The target is a DUF4178 domain-containing protein from Bacteroidota, possibly a single domain of it.

Target sequence: MGKKIKTEIIPLRGLTTIQFGDTTEQVEFLLGPPEETEVIDPIEEGGFPTLVYYYWDECITFFFNQSAEKPFLIAMETDDLKATLLDERIFKMKPDEIVSLMASQKLFDYEKETEDWGEVRYTWEEWNIDFYFDKNKLSVVNWSAILDAEGKVFIPDEPIRW

Starting nanobody, numbered sequentially along the chain: QVQLQESGGGLVQAGDSLRLSCAASGRKVNRLVLGWFRQAPGKEREFVAASYRGGRYADSVKGRFTISRNNAKNTVYLQMNSLKPEDTAVYYCVARYILGALKDFNFEQNGYWGQGTQVTVSS

Co-folded model of the target and the binder:
């Protein structure tokens, strides 16, 4: 019943133990086989298929670009209540506390939008990170890689803080 | 991980209205897109409507069918007005998780399916 990894979010890089660009084999080495998978075809011409790995017990979902010989990790989503960002337990935070946390990193520009299903999304494009709130309670965090012009994962040289 | 309970099907006459309901239960149901597919005898399953981005509708039902959702109950409703014999089918509730990492995706792929409810429209 214990978690195999800690969900320590590092924007633009992944987690402490799993990083964007990792292969399915690398993820499975740490977590074992996924509980469920699916492949989502692209909508647009020139897009890529996305392989989705669900780890329900770990409360994390991995998204792999499947256009290459080996799929590589490009995004993650979590609803792990113990997840941290900048050493803070973000699932205990209300929206204004998340905005203050991001502002402490000089991230002042964000988008706010109410989704059809009732959640409010806060997006910081600079860190490719989305926070979804259900009635002011953080529900899901999503974060993704930057891809270069050739579609490969680009990891910034700077540490997790900007 | 997701269970869907459909209701509201039946036999009606052309021109009548009917309202289908589908309640979702299970893991992370607040993160589901809920919708409807149908399958007429001898035909493939076809998309009808989904509670996504203001509502998505097949051309054959646009203007006659309206989808709505009660988020507190995780229940989707399909209001079917001006029914035609061509609307006769088994109507399936379908759910799939919202995937925030994908800006747009094909709702018709993969998902959890209900048992179906028969709608029969007589002339």
């Amino acid at each position: 019943m214990g978690k195999k990894i800690k969900t320590e979010i590092i924007p633009l890089r992944g987690l402490t133990t799993i990083q964007f660009g990792d292969t399915t084999e690398q993820v499975e080495f740490l977590l074992g086989p996924p509980e469920e998978t699916e492949v989502i075809d692209p909508i647009e011409e020139g897009g890529f298929p996305t392989l989705v790995y669900y780890y329900w017990d770990e409360c994390i979902t991995f998204f792999f670009n499947q256009s290459a010989e080996k799929p590589f990790l490009i995004a993650m989503e979590t609803d792990d209540l113990k997840a941290t960002l900048l050493d803070e337990r973000i699932f205990k935070m209300k929206p204004d506390e998340i905005v203050s946390l991001m502002a402490s990193q000089k991230l002042f520009d964000y988008e706010k939008e109410t989704e059809d299903w009732g959640e409010v999304r806060y997006t910081w494009e600079e860190w490719n990170i989305d926070f979804y709130f259900d009635k002011n309670k953080l529900s899901v965090v999503n974060w993704s890689a930057i891809l270069d012009a050739e579609g490969k994962v680009f990891i910034p040289d700077e540490p997790i803080r900007w | 991980q997701v269970q869907l309970q459909e209701s509201g099907g039946g036999l009606v006459q052309a021109g009548d209205s009917l309202r289908l309901s589908c309640a979702a239960s299970g893991r992370k149901v607040n993160r589901l897109v809920l919708g409807w597919f149908r399958q007429a005898p001898g035909k493939e399953r076809e998309f009808v409507a989904a509670s996504y981005r203001g509502g998505r509708y097949a051309d054959s039902v646009k203007g006659r069918f309206t989808i709505s959702r009660n988020n507190a109950k995780n229940t989707v409703y399909l209001q079917m007005n001006s029914l035609k014999p061509e609307d006769t089918a088994v109507y399936y509730c379908v759910a799939r998780y919202i995937l925030g990492a994908l800006k747009d995706f094909n709702f018709e792929q993969n998902g959890y399916w209900g048992q179906g409810t028969q709608v029969t429209v007589s002339s």

All structures here are computed, and every verdict on binding comes from a prediction about the interface, not a measurement.

## Three sites across CDR1 and CDR3

What does K28L/D104Y/Y112W do to the starting binder? Its Lys28 rests on target Trp56 and forms a salt bridge with target Asp79, while Asp104 lies against target Ile43 and Tyr112 hydrogen-bonds to target Glu36.

Predicted affinity decreases sharply. The model cannot place this variant reliably, so its contacts are unknown. Losing the salt bridge may contribute, but no single mutation can be blamed.

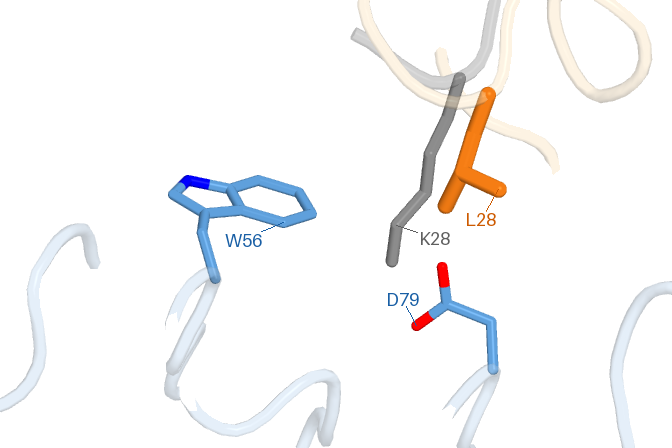
K28L beside target Trp56 and Asp79, with the old side chain gray, the new one orange and target residues blue. In every panel, a dashed line is a polar contact in that particular model; only those that persist from model to model count as bonds in the text.

## Arg53, Ile98 and Gly100

How does R53H/I98T/G100A fare? Binder Arg53 grazes target Asp116, Ile98 sits against target Trp117, and the Gly100 backbone hydrogen-bonds to target Glu77.

The combination is predicted to be very damaging. His53 makes no lasting contact, and Thr98 leaves Trp117 and only brushes Glu77. Ala100 keeps the backbone bond and adds contacts with target Tyr132 and Asn142, but binder Arg31 and Leu102 lose target Val140 and Thr50, respectively. Lost hydrophobic packing plausibly outweighs the gains.

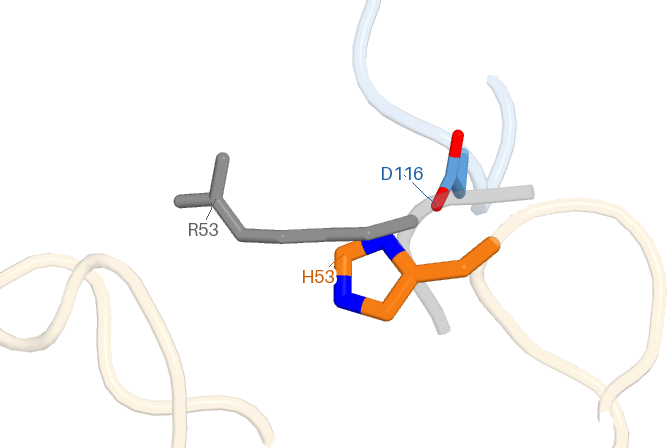
R53H near target Asp116.

## A serine in CDR2

Does G54S matter, when binder Gly54 has no stable contact with the target?

It is predicted to be harmless but no improvement, and is not kept. Ser54 also stays clear of the target. Contacts appear elsewhere, including a salt bridge from binder Arg53 to target Asp134, with no evident benefit.

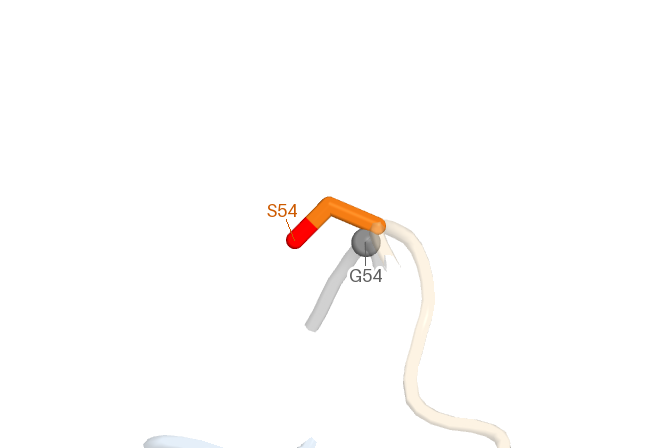
G54S, with the old binder overlaid on the new pose and no target residue close enough to draw.

## Position 105 in CDR3

What about F105I, which replaces a binder phenylalanine that makes no sustained target contact?

Predicted affinity increases, and this variant becomes the current lead. Ile105 makes no steady contact either, though the binder's Gly100 backbone gains a hydrogen bond to target Tyr132. That bond also appeared with G54S, so it is a weak explanation. The smaller side chain may help CDR3 settle, but the contacts do not establish this.

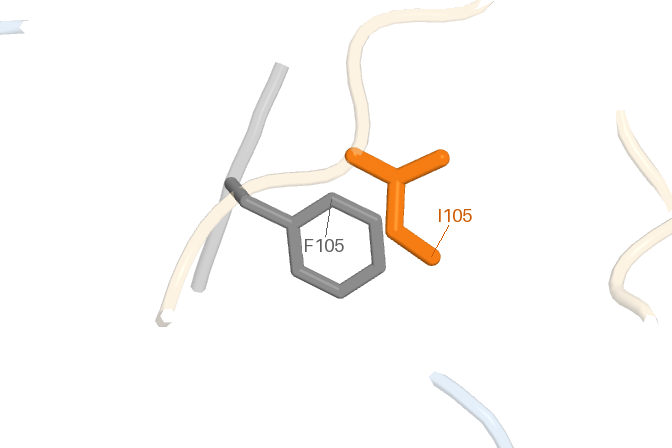
F105I, with the old binder overlaid on the new pose and no target residue within drawing range.

## Arg53, Leu99 and Asn110

How does the current lead respond to R53H/L99I/N110L? Its Arg53 now touches target Thr114 and Gly118 and shares a backbone hydrogen bond with target Asp116. Binder Leu99 nestles against target Tyr54 and Phe63, and Asn110 hydrogen-bonds to target Glu38 and the Val39 backbone.

By the model, this variant is far less likely to bind. His53 retains a backbone bond to Asp116, but Ile99 reaches only Phe63, and Leu110, whose side chain cannot hydrogen-bond, just skims Glu38. The binder shifts, and its Arg27 loses salt bridges to target Glu35 and Asp57. Any of the mutations could be responsible.

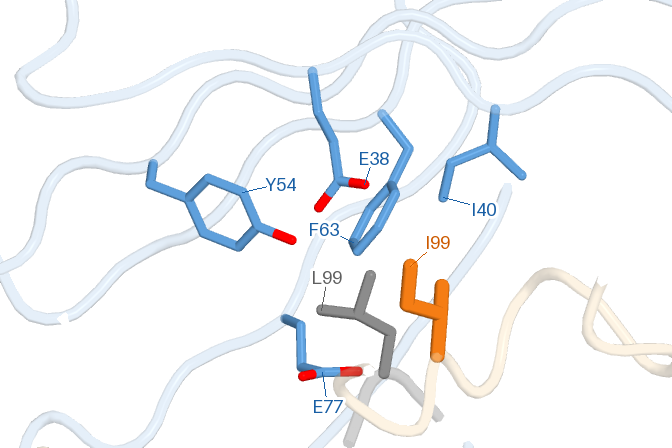
L99I among target Glu38, Ile40, Tyr54, Phe63 and Glu77.

## Valine at position 99

What happens with L99V alone, which shortens the binder side chain lying against target Tyr54 and Phe63?

Predicted affinity is much lower. Val99 keeps Phe63 but misses Tyr54, and binder Ala101 loses its backbone bond to target Glu77. Valine is still hydrophobic, but it is shorter and branches nearer the backbone, so it probably cannot span both rings.

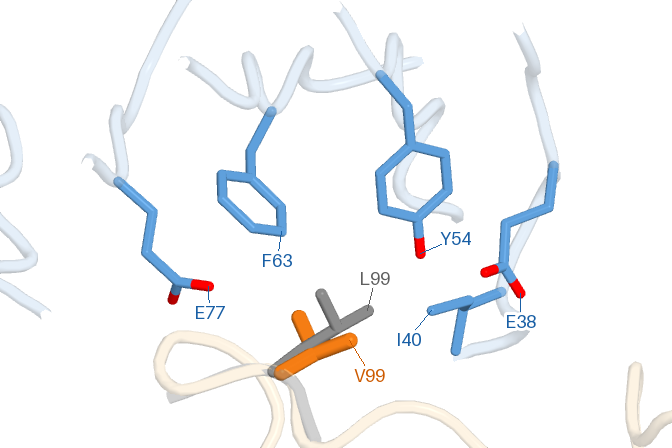
L99V with target Tyr54, Phe63 and Glu77 nearby.

## Position 54 alongside Ile105

Does G54S behave differently with Ile105 present? Binder Gly54 still has no lasting target contact.

Predicted affinity is essentially unchanged, and the current lead stays. Ser54 finds no partner. Binder Lys103 gains packing against target Glu115 and Trp117 while Gly100 loses its bond to target Tyr132, changes that may be minor or may cancel.

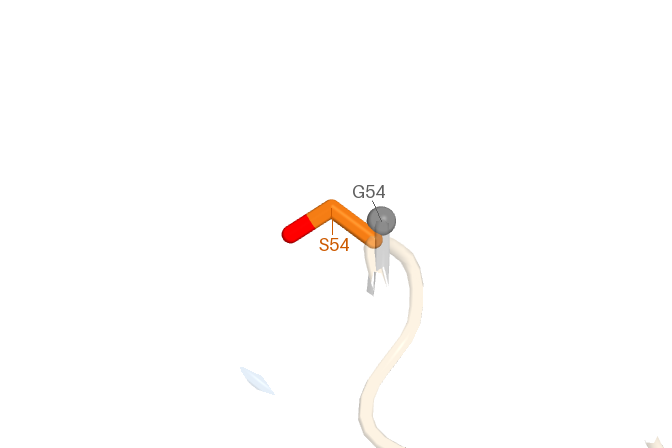
G54S, with no target residue near enough to show.

## Serine at position 99

What follows when L99S puts a small polar group where the binder's leucine meets target Tyr54 and Phe63?

The mutation is predicted to be harmful. Ser99 gives up both rings and hydrogen-bonds to target Glu77, while binder Ala101 loses its own bond to that residue. Serine's new bond may explain why the predicted loss is milder than with valine, but it apparently cannot replace leucine's packing.

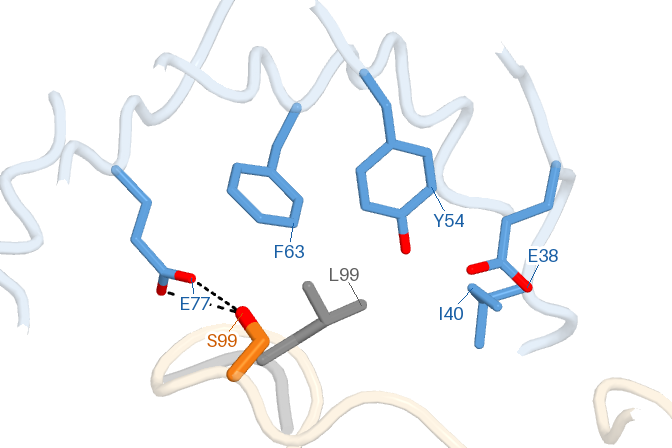
L99S near target Tyr54, Phe63 and Glu77.

## A mutation in each loop

What is the effect of V29A/Y52F/Q109K? Binder Val29 has no stable target contact, Tyr52 leans on target Asp116, and Gln109 touches and hydrogen-bonds to target Asp41.

The set is predicted to be tolerated, without gain, and is left behind. Ala29 stays off the target and Phe52 still meets Asp116. Lys109 hardly reaches Asp41, despite their opposite charges. Neither the tyrosine hydroxyl nor the glutamine's hydrogen bond seems essential here.

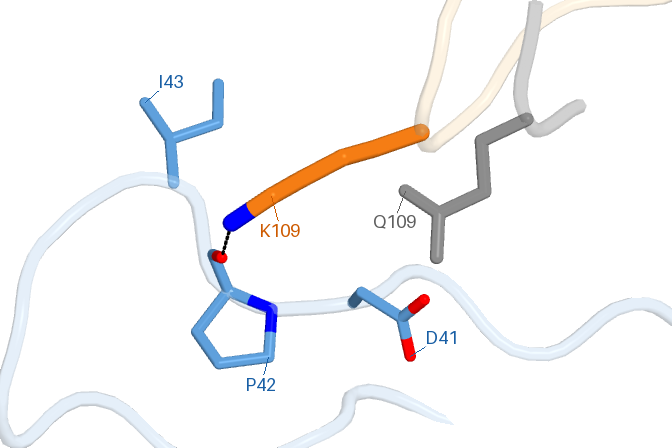
Q109K beside target Asp41, Pro42 and Ile43.

## Arg27, Ile98 and Leu99

Where does R27F/I98F/L99K take the design? Binder Arg27 forms salt bridges with target Glu35 and Asp57 and rests on target Trp56. Ile98 contacts target Trp117, and Leu99 contacts target Tyr54 and Phe63.

Predicted affinity decreases steeply. The binder moves, none of the new side chains holds a contact, and its Lys28 loses target Trp56 and Asp79. Removing a positive charge from an acidic patch and introducing one at an aromatic patch are both plausible causes.

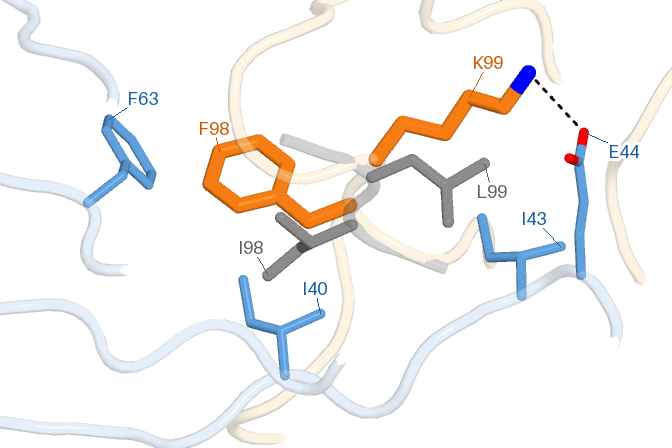
L99K and I98F near target Ile40, Ile43, Glu44 and Phe63, with the old binder overlaid on the new pose.

## Methionine at position 98

How does I98M, a swap between hydrophobic residues, affect the binder's contact with target Trp117?

Predicted affinity is lower. Met98 still touches Trp117, but neighboring Leu99 loses target Tyr54, and Gly100 loses target Tyr132. The stiffer, branched isoleucine may be better at holding this stretch of CDR3 in place.

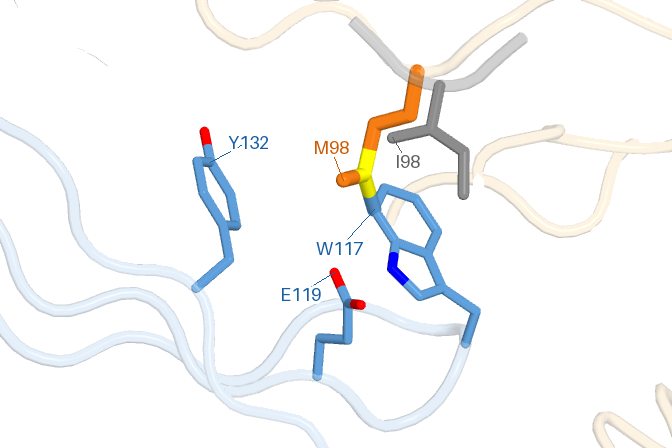
I98M beside target Trp117, Glu119 and Tyr132.

## Val33, Gly54 and Arg56

What comes of V33L/G54S/R56I? Binder Val33 lightly touches target Trp117, Gly54 has no steady partner, and Arg56 forms a salt bridge with target Asp116.

The combination is predicted to be advantageous, and all three mutations join F105I in the current lead. Leu33 has no lasting target contact, and Ile56 lies against Asp116 without a salt bridge. Ser54 now hydrogen-bonds to the target backbone at Asp116, Trp117 and Gly118, while binder Tyr52 and Arg53 gain contact with target Glu119.

CDR2 appears to fit this target loop more closely. G54S alone brought no predicted gain, so the benefit presumably needs one or both of the other mutations.

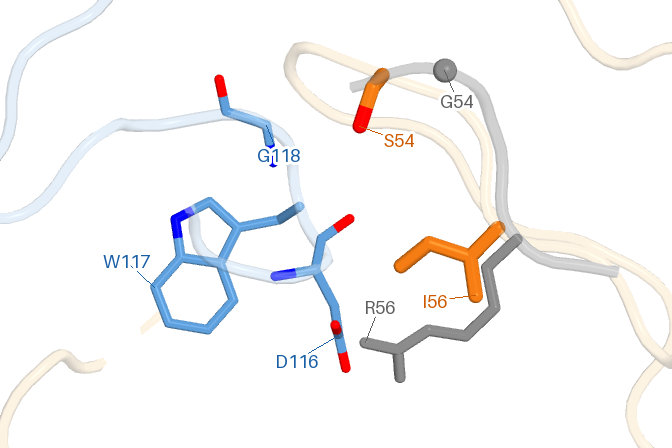
G54S and R56I at target Asp116, Trp117 and Gly118, with the old binder overlaid on the new pose.

## Arg31, Tyr97 and Gly100

What does R31Y/Y97T/G100N change? Binder Arg31 forms a salt bridge with target Glu119, hydrogen-bonds to target Ser139 and touches target Val140. Tyr97 lies against target Tyr54 and Trp56, and the Gly100 backbone bonds to target Glu77.

This variant is much less likely to bind, by the model, which finds no dependable placement for it. The lost charge, the lost ring or crowding at position 100 could each contribute.

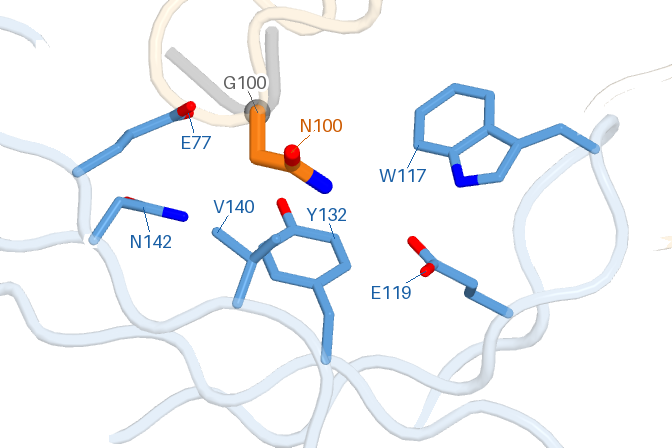
G100N surrounded by target Glu77, Trp117, Tyr132 and Asn142.

## Tyrosine at position 103

How does K103Y play out? Binder Lys103 runs along target Glu115 and Trp117 and forms a salt bridge with Glu115, but also sits near the like-charged target Arg121.

The swap is predicted to be strongly harmful. Tyr103 holds no target contact, and binder Arg53 and Ser54 lose bonds to target Glu119 and Trp117, respectively. Lysine's flexible reach and salt bridge seem to outweigh any repulsion from Arg121.

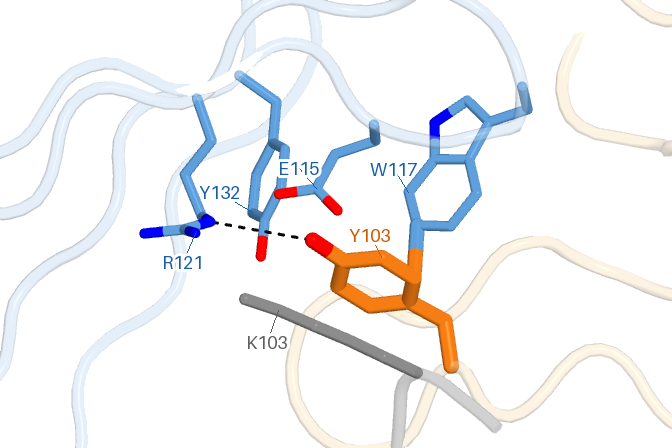
K103Y near target Glu115, Trp117 and Arg121.

## Arginine at position 28

What happens when K28R exchanges one positive side chain for another? Binder Lys28 rests on target Trp56 and pairs with target Asp79.

Predicted affinity decreases greatly. Arg28 keeps both interactions and adds a hydrogen bond to the Trp56 backbone, so local contacts do not explain the drop. Binder Arg53 loses target Glu119 and Ser139, hinting that the bulkier arginine may disturb the fit elsewhere.

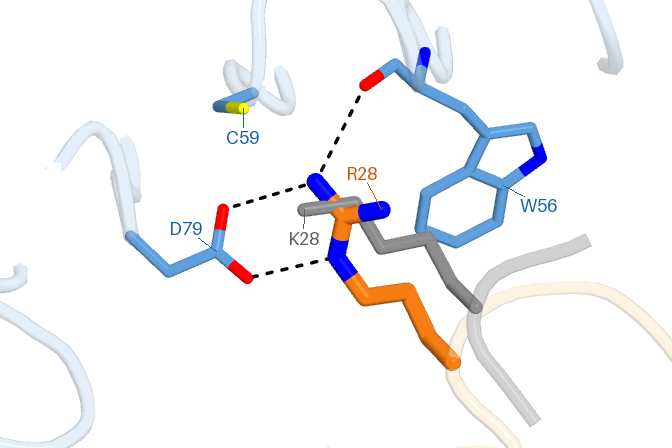
K28R beside target Trp56, Cys59 and Asp79.

## Histidine at position 54

What does S54H do where binder Ser54 hydrogen-bonds to the target backbone from Asp116 to Gly118?

Predicted affinity stays about level, and the mutation is not adopted. His54 keeps the bonds to Asp116 and Gly118 and trades the Trp117 bond for packing against Trp117 and Gly118. Binder Asp104 loses target Ile43. Position 54 seems to have room for a larger hydrogen-bonding residue.

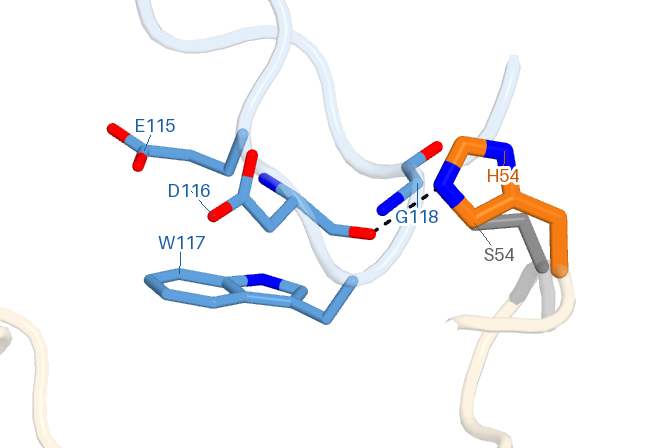
S54H against target Asp116, Trp117 and Gly118.

## What this target wants from a binder

The best design carries V33L/G54S/R56I/F105I. Its interface is modelled with confidence, and its predicted affinity is far higher than the starting nanobody's.

Final sequence: QVQLQESGGGLVQAGDSLRLSCAASGRKVNRLLLGWFRQAPGKEREFVAASYRSGIYADSVKGRFTISRNNAKNTVYLQMNSLKPEDTAVYYCVARYILGALKDINFEQNGYWGQGTQVTVSS

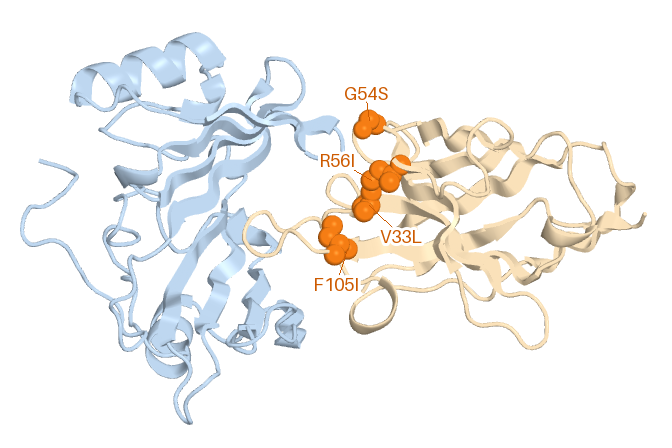
The whole final complex, with the target pale blue, the binder pale orange and side chains that differ from the start as orange spheres.

The predictions favor a closely fitted hydrophobic CDR3. Binder Leu99 spans target Tyr54 and Phe63, and Ile98 meets target Trp117. Binder Tyr97 and Leu102 extend this packing, and the backbone of Gly100 and Ala101 bonds to target Glu77, though none of these was tested alone.

Around that core, the predictions favor positive side chains facing target acids: Lys28 at Asp79, Lys103 at Glu115 and, on less direct evidence, Arg27 at Glu35 and Asp57 and Arg31 and Arg53 at Glu119. They also favor serine or histidine at binder position 54, together with Leu33 and Ile56, to engage the target's Asp116 to Gly118 loop, and isoleucine over phenylalanine at binder position 105.

They argue against shortening Leu99, making it polar or replacing Lys103 with tyrosine. Even the conservative-looking I98M and K28R lower predicted affinity, so shape appears to matter here alongside charge and hydrophobicity.